# Side-chain variation in a minibinder directed at HypA

The target was the hydrogenase maturation factor HypA, with the sequence: MHEMSLAMSAIDLVVEEAARQGFAKVTGVWLEVGRFSCVEADTIAFCFEAAARGTAAEGAALHFEHKAAEAWCYDCARTVTLEERGQPCPHCGGFKLRVAQGDSLRVTNIEVA

The starting design was a 65-residue minibinder: QPGKRRQLGIPFKKVIDENGEEVLQITEAYVVDENGNEEDLEFKNSHRTDEEALDFIKGTGYKRQ

Structure prediction before any mutation:
């Protein structure tokens, strides 16, 4: 259900913004899916398609882009790529890591008509 | 010509709900204009509830996963 409520909220925003810009339809939506996001792409795709029904976004194509998880390591002062949550820095073995990207889901683009 | 592309940002951020659990929520949104400038969208930190989503699914015939 949480994925559906997110999809409904995102579709509301996308449709409202397209209308503000003077467009009648949303024909495409781009989603950036982070490695550490809590959401499975197939589930969110299903929810977006369902949430778009009956709106100006009905039938919009969904486009998925994967985003690597990157973290700042305070121990060696560099950005590193992580494969799993909780792993040590692959460069220095330290644990003072702050995930900077790849931990979220994001709508990045729409196509309008 | 159909299919005009528009750049925007709607991040789903992790927040702590009233029950102390991490959930994803939309807390900000912005658009990028034709010149590449970002403009924050005016919106309240609002979202559809899980109950609204259940009602929607019942009306569409989709089943809960």
């Amino acid at each position: 259900m949480h994925e559906m409520s997110l999809a409904m909220s995102a579709i509301d925003l996308v449709v409202e913004e397209a209308a503000r810009q003077g467009f009648a339809k949303v024909t495409g939506v781009w989603l950036e899916v982070g490695r550490f996001s809590c959401v499975e792409a197939d589930t969110i795709a299903f929810c977006f398609e369902a949430a778009a029904r009956g709106t100006a976004a009905e039938g919009a194509a969904l486009h998925f882009e994967h985003k690597a998880a990157e973290a700042w390591c305070y121990d060696c002062a560099r950005t590193v790529t992580l494969e799993e949550r909780g792993q040590p820095c692959p460069h220095c073995g330290g644990f003072k890591l702050r995930v900077a990207q790849g931990d979220s889901l994001r709508v990045t683009n729409i196509e309008v008509a | 010509q159909p299919g005009k592309r528009r750049q925007l940002g709607i991040p789903f951020k992790k927040v702590i709900d009233e029950n102390g659990e991490e959930v994803l929520q939309i807390t900000e949104a912005y658009v990028v204009d034709e010149n590449g400038n970002e403009e924050d969208l005016e919106f309240k930190n609002s979202h559809r509830t899980d109950e609204e989503a259940l009602d929607f699914i019942k009306g569409t015939g989709y089943k809960r996963q």

The site comprised a strand edge and a neighbouring helical surface. The binder's first two strands formed backbone hydrogen bonds along target L105 to V112, while its third strand lay against target L6, S9, A10, L13 and E17. Its helix and adjoining loops covered a largely nonpolar patch that included target M1, M4, M8, F46, A50 and A51. All structures and outcomes described here were computed predictions, not laboratory measurements. Below, residues belong to the binder unless assigned to the target, and "the reference" means the best design so far.

(1) The R6I/S46Y candidate showed improved predicted binding over the starting design. In the first strand, R6 had hydrogen-bonded to target Q21 and touched target F23. I6 kept the backbone pairing and packed against target Q21, I110 and V112, a mostly nonpolar group suited to isoleucine. In a loop, Y46 reached target D12, L13 and E16, hydrogen-bonding to the last, where serine had made no stable contact. Either mutation could have produced the gain, and both entered the reference.

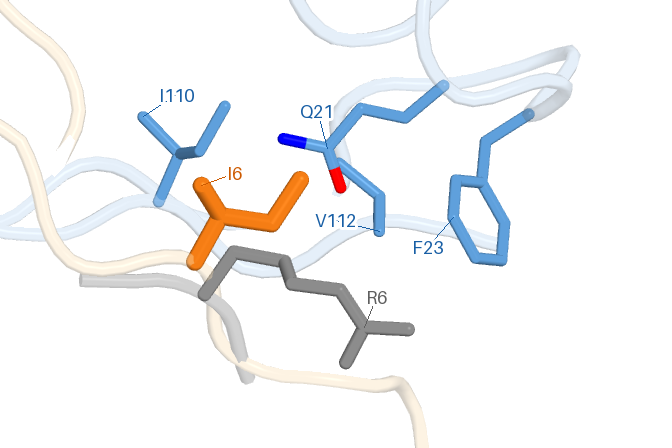
R6I is shown with target Q21, F23, I110 and V112, with the old side chain in gray, the new one in orange and target residues in blue. Only one of the repeated predictions is pictured each time, with dashes for its possible hydrogen bonds; the text follows the consensus of the predictions, so the two can differ.

(2) The predicted affinity of the G3E candidate came out even with the reference. The loop glycine had only grazed target E111 and V112. Glutamate packed against target E111, but the proximity of two negative charges may have offset that contact. The reference was unchanged.

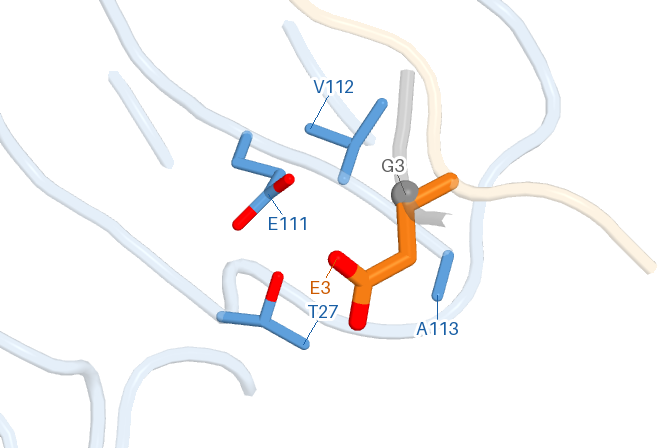
G3E is shown with target T27, E111, V112 and A113.

(3) In silico, G9M with L24V was not expected to alter affinity, and neither was kept. M9, in the second strand, reached target R106, where glycine had merely brushed target V107. V24, in the third, retained leucine's contact with target L6, adding target V39 and a backbone hydrogen bond to target H2. These extra contacts brought no evident benefit.

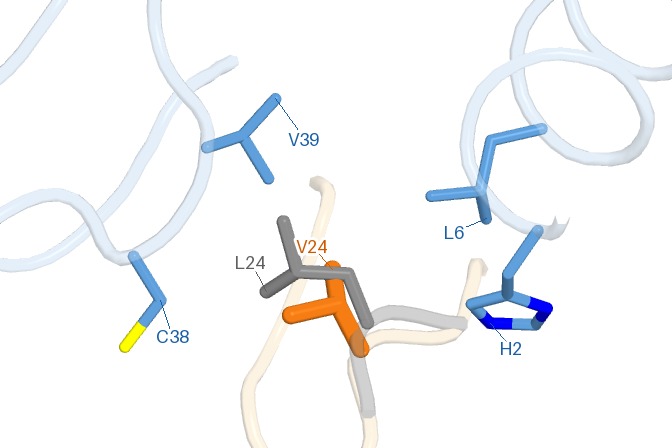
L24V is shown with target H2, L6, C38 and V39.

(4) L8A with L24M seemed not to matter for modelled binding, and the reference stood. Shortening L8 removed its packing against target V107 and I110 but preserved its backbone bond to target T108, while M24 rested on target L6 as leucine had. Backbone pairing may have sufficed to hold the second strand in place.

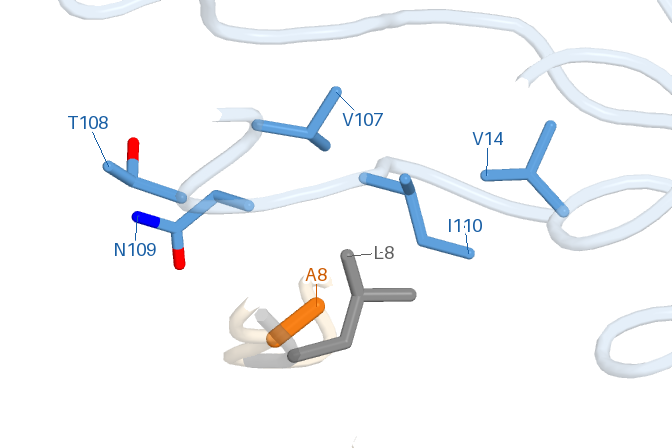
L8A is shown with target V14, V107, T108, N109 and I110.

(5) The L24F/D50S candidate showed essentially unchanged predicted binding and was set aside. The larger F24 touched target V39 as well as target L6. In the helix, S50 gave up aspartate's hydrogen bond to target S5 and most of its contact with target M1 and H2. The two effects may have been small, or may have cancelled.

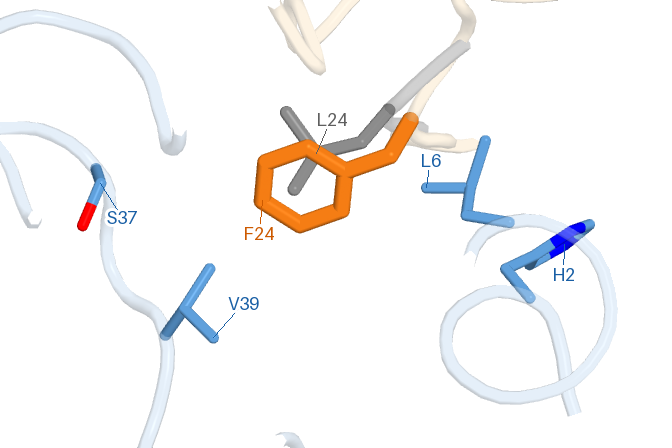
L24F is shown with target H2, L6, S37 and V39.

(6) The computed affinity of G3P with I26V was level with the reference, which was retained. P3 packed against target E111, which glycine had scarcely reached. In the third strand, I26 had contacted target L6, S9, A10 and L13, whereas the shorter valine kept only target S9. The contacts did not explain why this loss was tolerated.

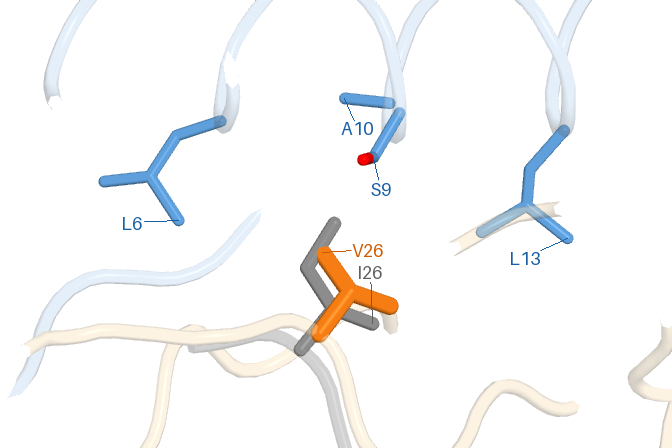
I26V is shown with target L6, S9, A10 and L13.

(7) R5P was predicted to leave affinity about the same and was not adopted. Arginine had extended from the first strand across target W30, N109 and E111, while proline only skimmed target I110 and E111. The arginine's packing therefore appeared dispensable.

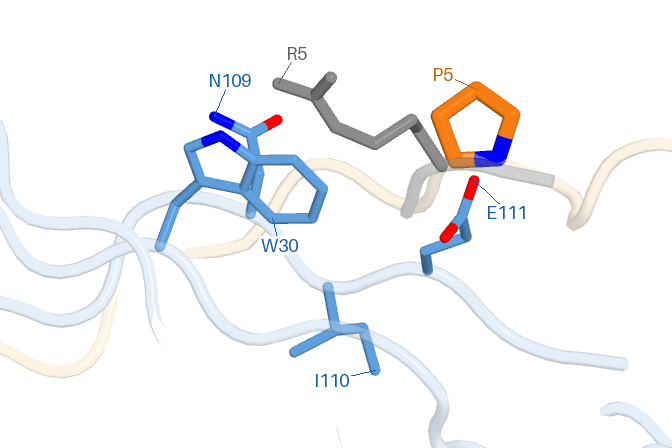
R5P is shown with target W30, N109, I110 and E111.

(8) L24Y seemed to make no difference to predicted binding, so leucine stayed. Tyrosine preserved the contact with target L6, reached target C38 and V39, and hydrogen-bonded to the backbone of target C38. A backbone bond to target H2 also appeared. Together with the valine, methionine and phenylalanine candidates, this suggested that various hydrophobic side chains could cover target L6 adequately.

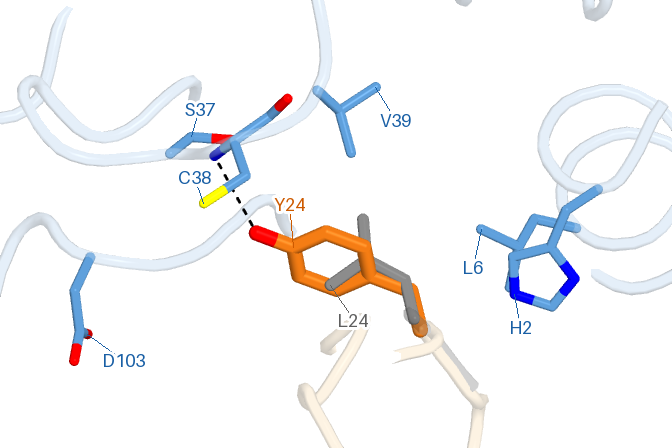
L24Y is shown with target H2, L6, S37, C38, V39 and D103.

(9) The Q7H/T49S candidate showed unchanged modelled binding and was not carried forward. Both loop positions remained peripheral, with residue 7 just grazing target T108 and N109 and residue 49 target S5. Their chemistry presumably had little opportunity to matter.

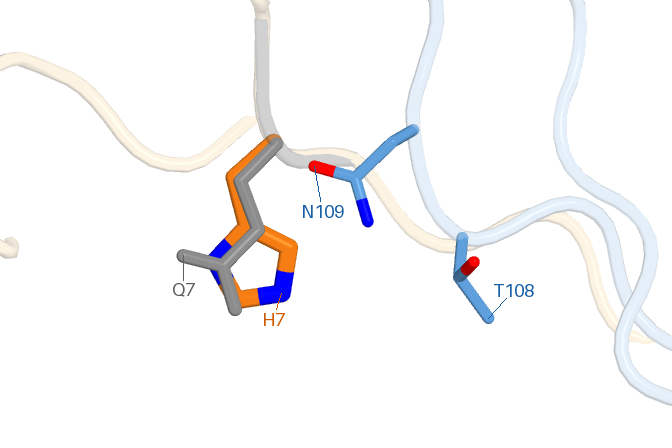
Q7H is shown with target T108 and N109.

(10) The predicted affinity of G3E with G9V came out ahead, and the pair joined the reference. E3 again lay against the like-charged target E111. V9, much like glycine, made only glancing contact, with target R106 to T108. Its neighbour L8, however, shifted from target V107 to target V14 and gained a backbone bond to target N109. Since G3E alone had been neutral, the gain implicated valine, alone or together with glutamate. Its β-branched side chain may have stabilized the strand, consistent with the lack of gain in the candidate carrying unbranched methionine there.

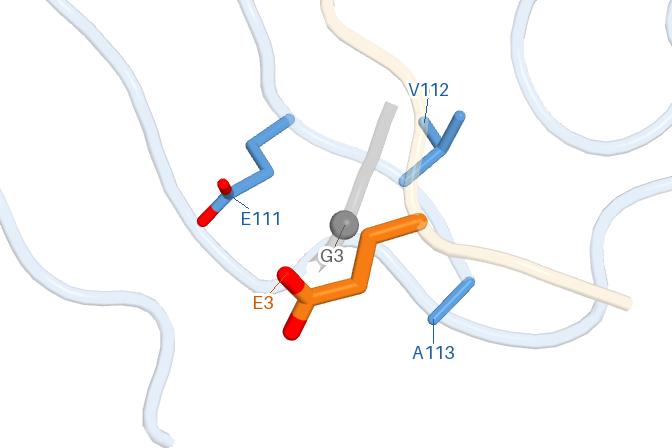
G3E is shown with target E111, V112 and A113.

(11) In silico, T49S alone was not expected to change affinity, and threonine was retained. Both residues sat at the limit of contact with target S5, so removing a methyl group left the interface much as it had been.

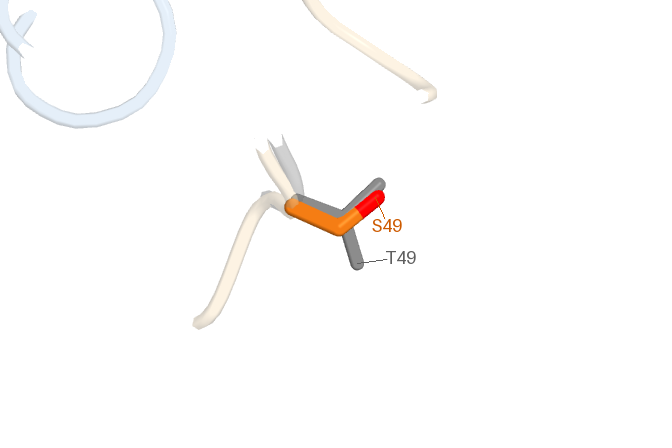
T49S is shown, with no target residue near enough to be drawn.

(12) Y46W appeared neutral for predicted binding and was not kept. Tryptophan maintained the packing against target L13, but the backbone hydrogen bond to target S9 disappeared. Either aromatic side chain seemed able to serve in this loop.

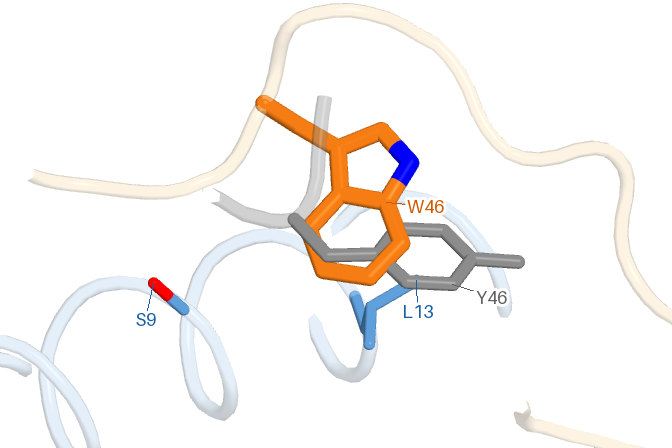
Y46W is shown with target S9 and L13.

(13) The K4N candidate showed about the same computed binding, leaving the reference in place. Lysine had hydrogen-bonded to target Q21 and lain against target F23. The shorter asparagine lost both contacts, but touched target V112 and kept the backbone pairing with it. I6 meanwhile reached target F23, which may have compensated.

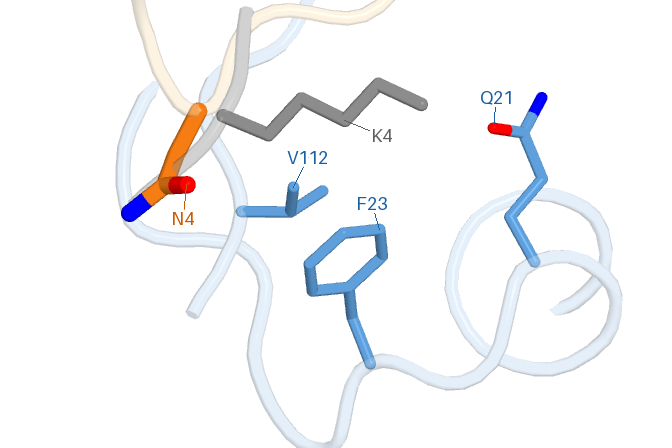
K4N is shown with target Q21, F23 and V112.

(14) The modelled affinity of E3F with Y62Q came out even, and neither mutation was adopted. F3 removed the like-charge pairing and spread across target T27, E111 and A113. In the C-terminal loop, Q62 lost the aromatic ring's packing against target F46, A50 and R53. A gain at one end could have masked a loss at the other.

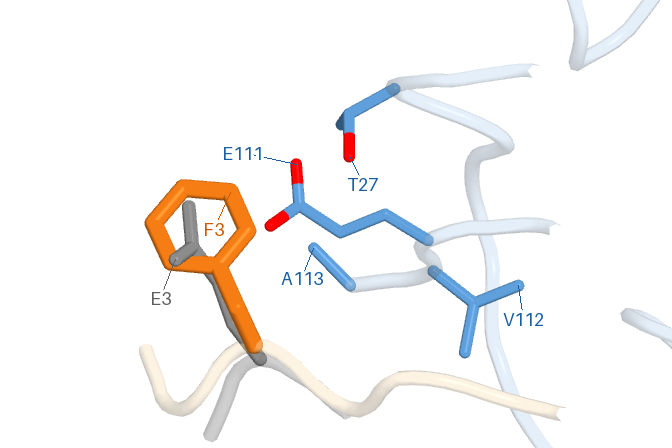
E3F is shown with target T27, E111, V112 and A113.

(15) P11I was predicted to raise affinity and became part of the reference. Proline had hardly engaged target L105 and R106, whereas isoleucine packed against target R106. Isoleucine also restored a backbone NH and is better suited to β structure, so it plausibly regularized the second strand. Elsewhere, Y46 gained contacts with target S5, M8 and S9, although the losses included the backbone bond from L8 to target T108.

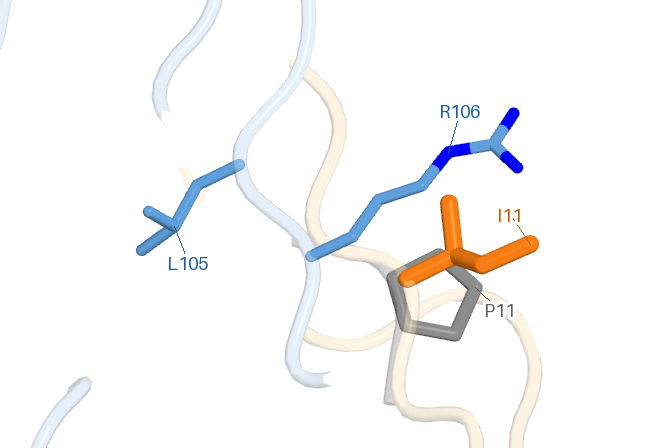
P11I is shown with target L105 and R106.

(16) R48L seemed to help predicted binding and was carried forward. This loop arginine had formed a salt bridge with target D12 in the starting design, but had no persistent contact in the current reference. Leucine packed against target M8 and made a backbone hydrogen bond to target S5. F56 also gained contact with target M4 and M8, and Y62 with target M8. Replacing an unengaged charge with a nonpolar group probably allowed a hydrophobic cluster to form around that methionine.

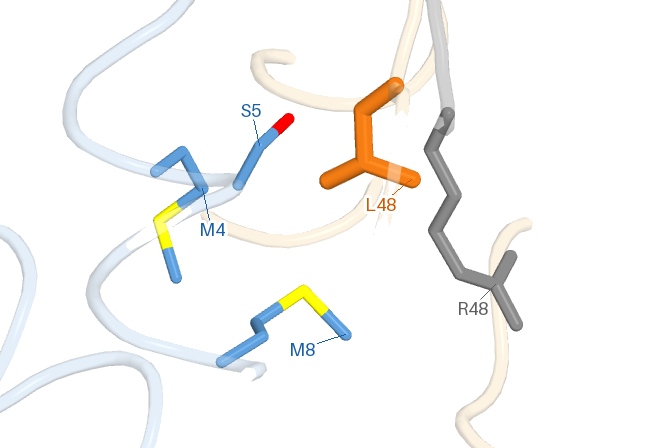
R48L is shown with target M4, S5 and M8.

(17) The N45H/R64I candidate showed reduced predicted binding and was rejected. Loop residue 45 only brushed target S9, before and after. R64, near the C terminus, had made a salt bridge with target D12 and a hydrogen bond to the backbone of target A51. Isoleucine could supply neither and made no stable contact. This loss was the likelier cause, although the mutations were not tested separately, and Y46 also lost its backbone bond to target S9.

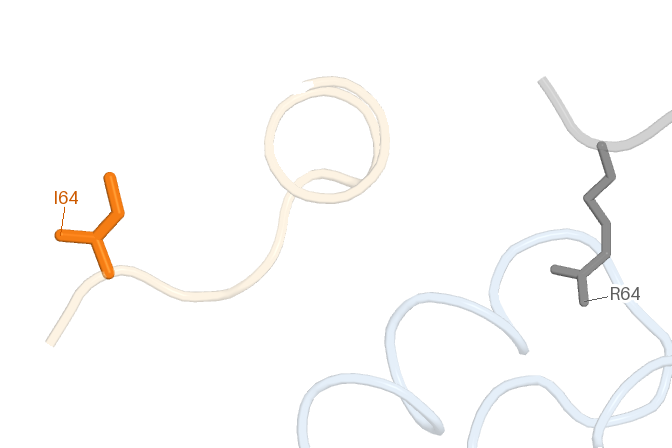
R64I is shown with the old binder superimposed on the new pose, and with no target residue near enough to be drawn.

The best design overall was candidate 16, which carried G3E, R6I, G9V, P11I, S46Y and R48L. It ranked far above the starting design in predicted binding, and its interface was modelled with confidence. Its sequence was: QPEKRIQLVIIFKKVIDENGEEVLQITEAYVVDENGNEEDLEFKNYHLTDEEALDFIKGTGYKRQ

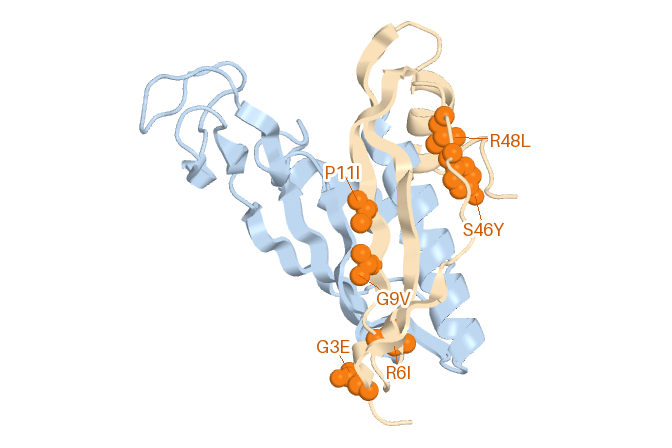
The final complex is shown with the target in pale blue, the binder in pale orange and the side chains that differ from the start as orange spheres.

Taken together, the predictions favored a binder that paired with the target's strand edge through the backbones of residues 4, 6, 8, 10 and 12, with nonpolar I6, L8, I10 and F12 covering the adjacent hydrophobic surface. The preferred designs had β-branched residues at positions 6, 9 and 11 in place of arginine, glycine and proline. On the helical surface, the predictions favored an aromatic residue at 46 and leucine at 48, gathered with F56 and Y62 around target M8, and probably a positive side chain at 64 to meet target D12. The features to avoid appeared to be glycine or proline within the second strand, an unpaired charge beside target M8, and a nonpolar replacement for R64. Additional contacts at position 24, and conservative changes at peripheral positions such as 7 and 49, offered no predicted advantage.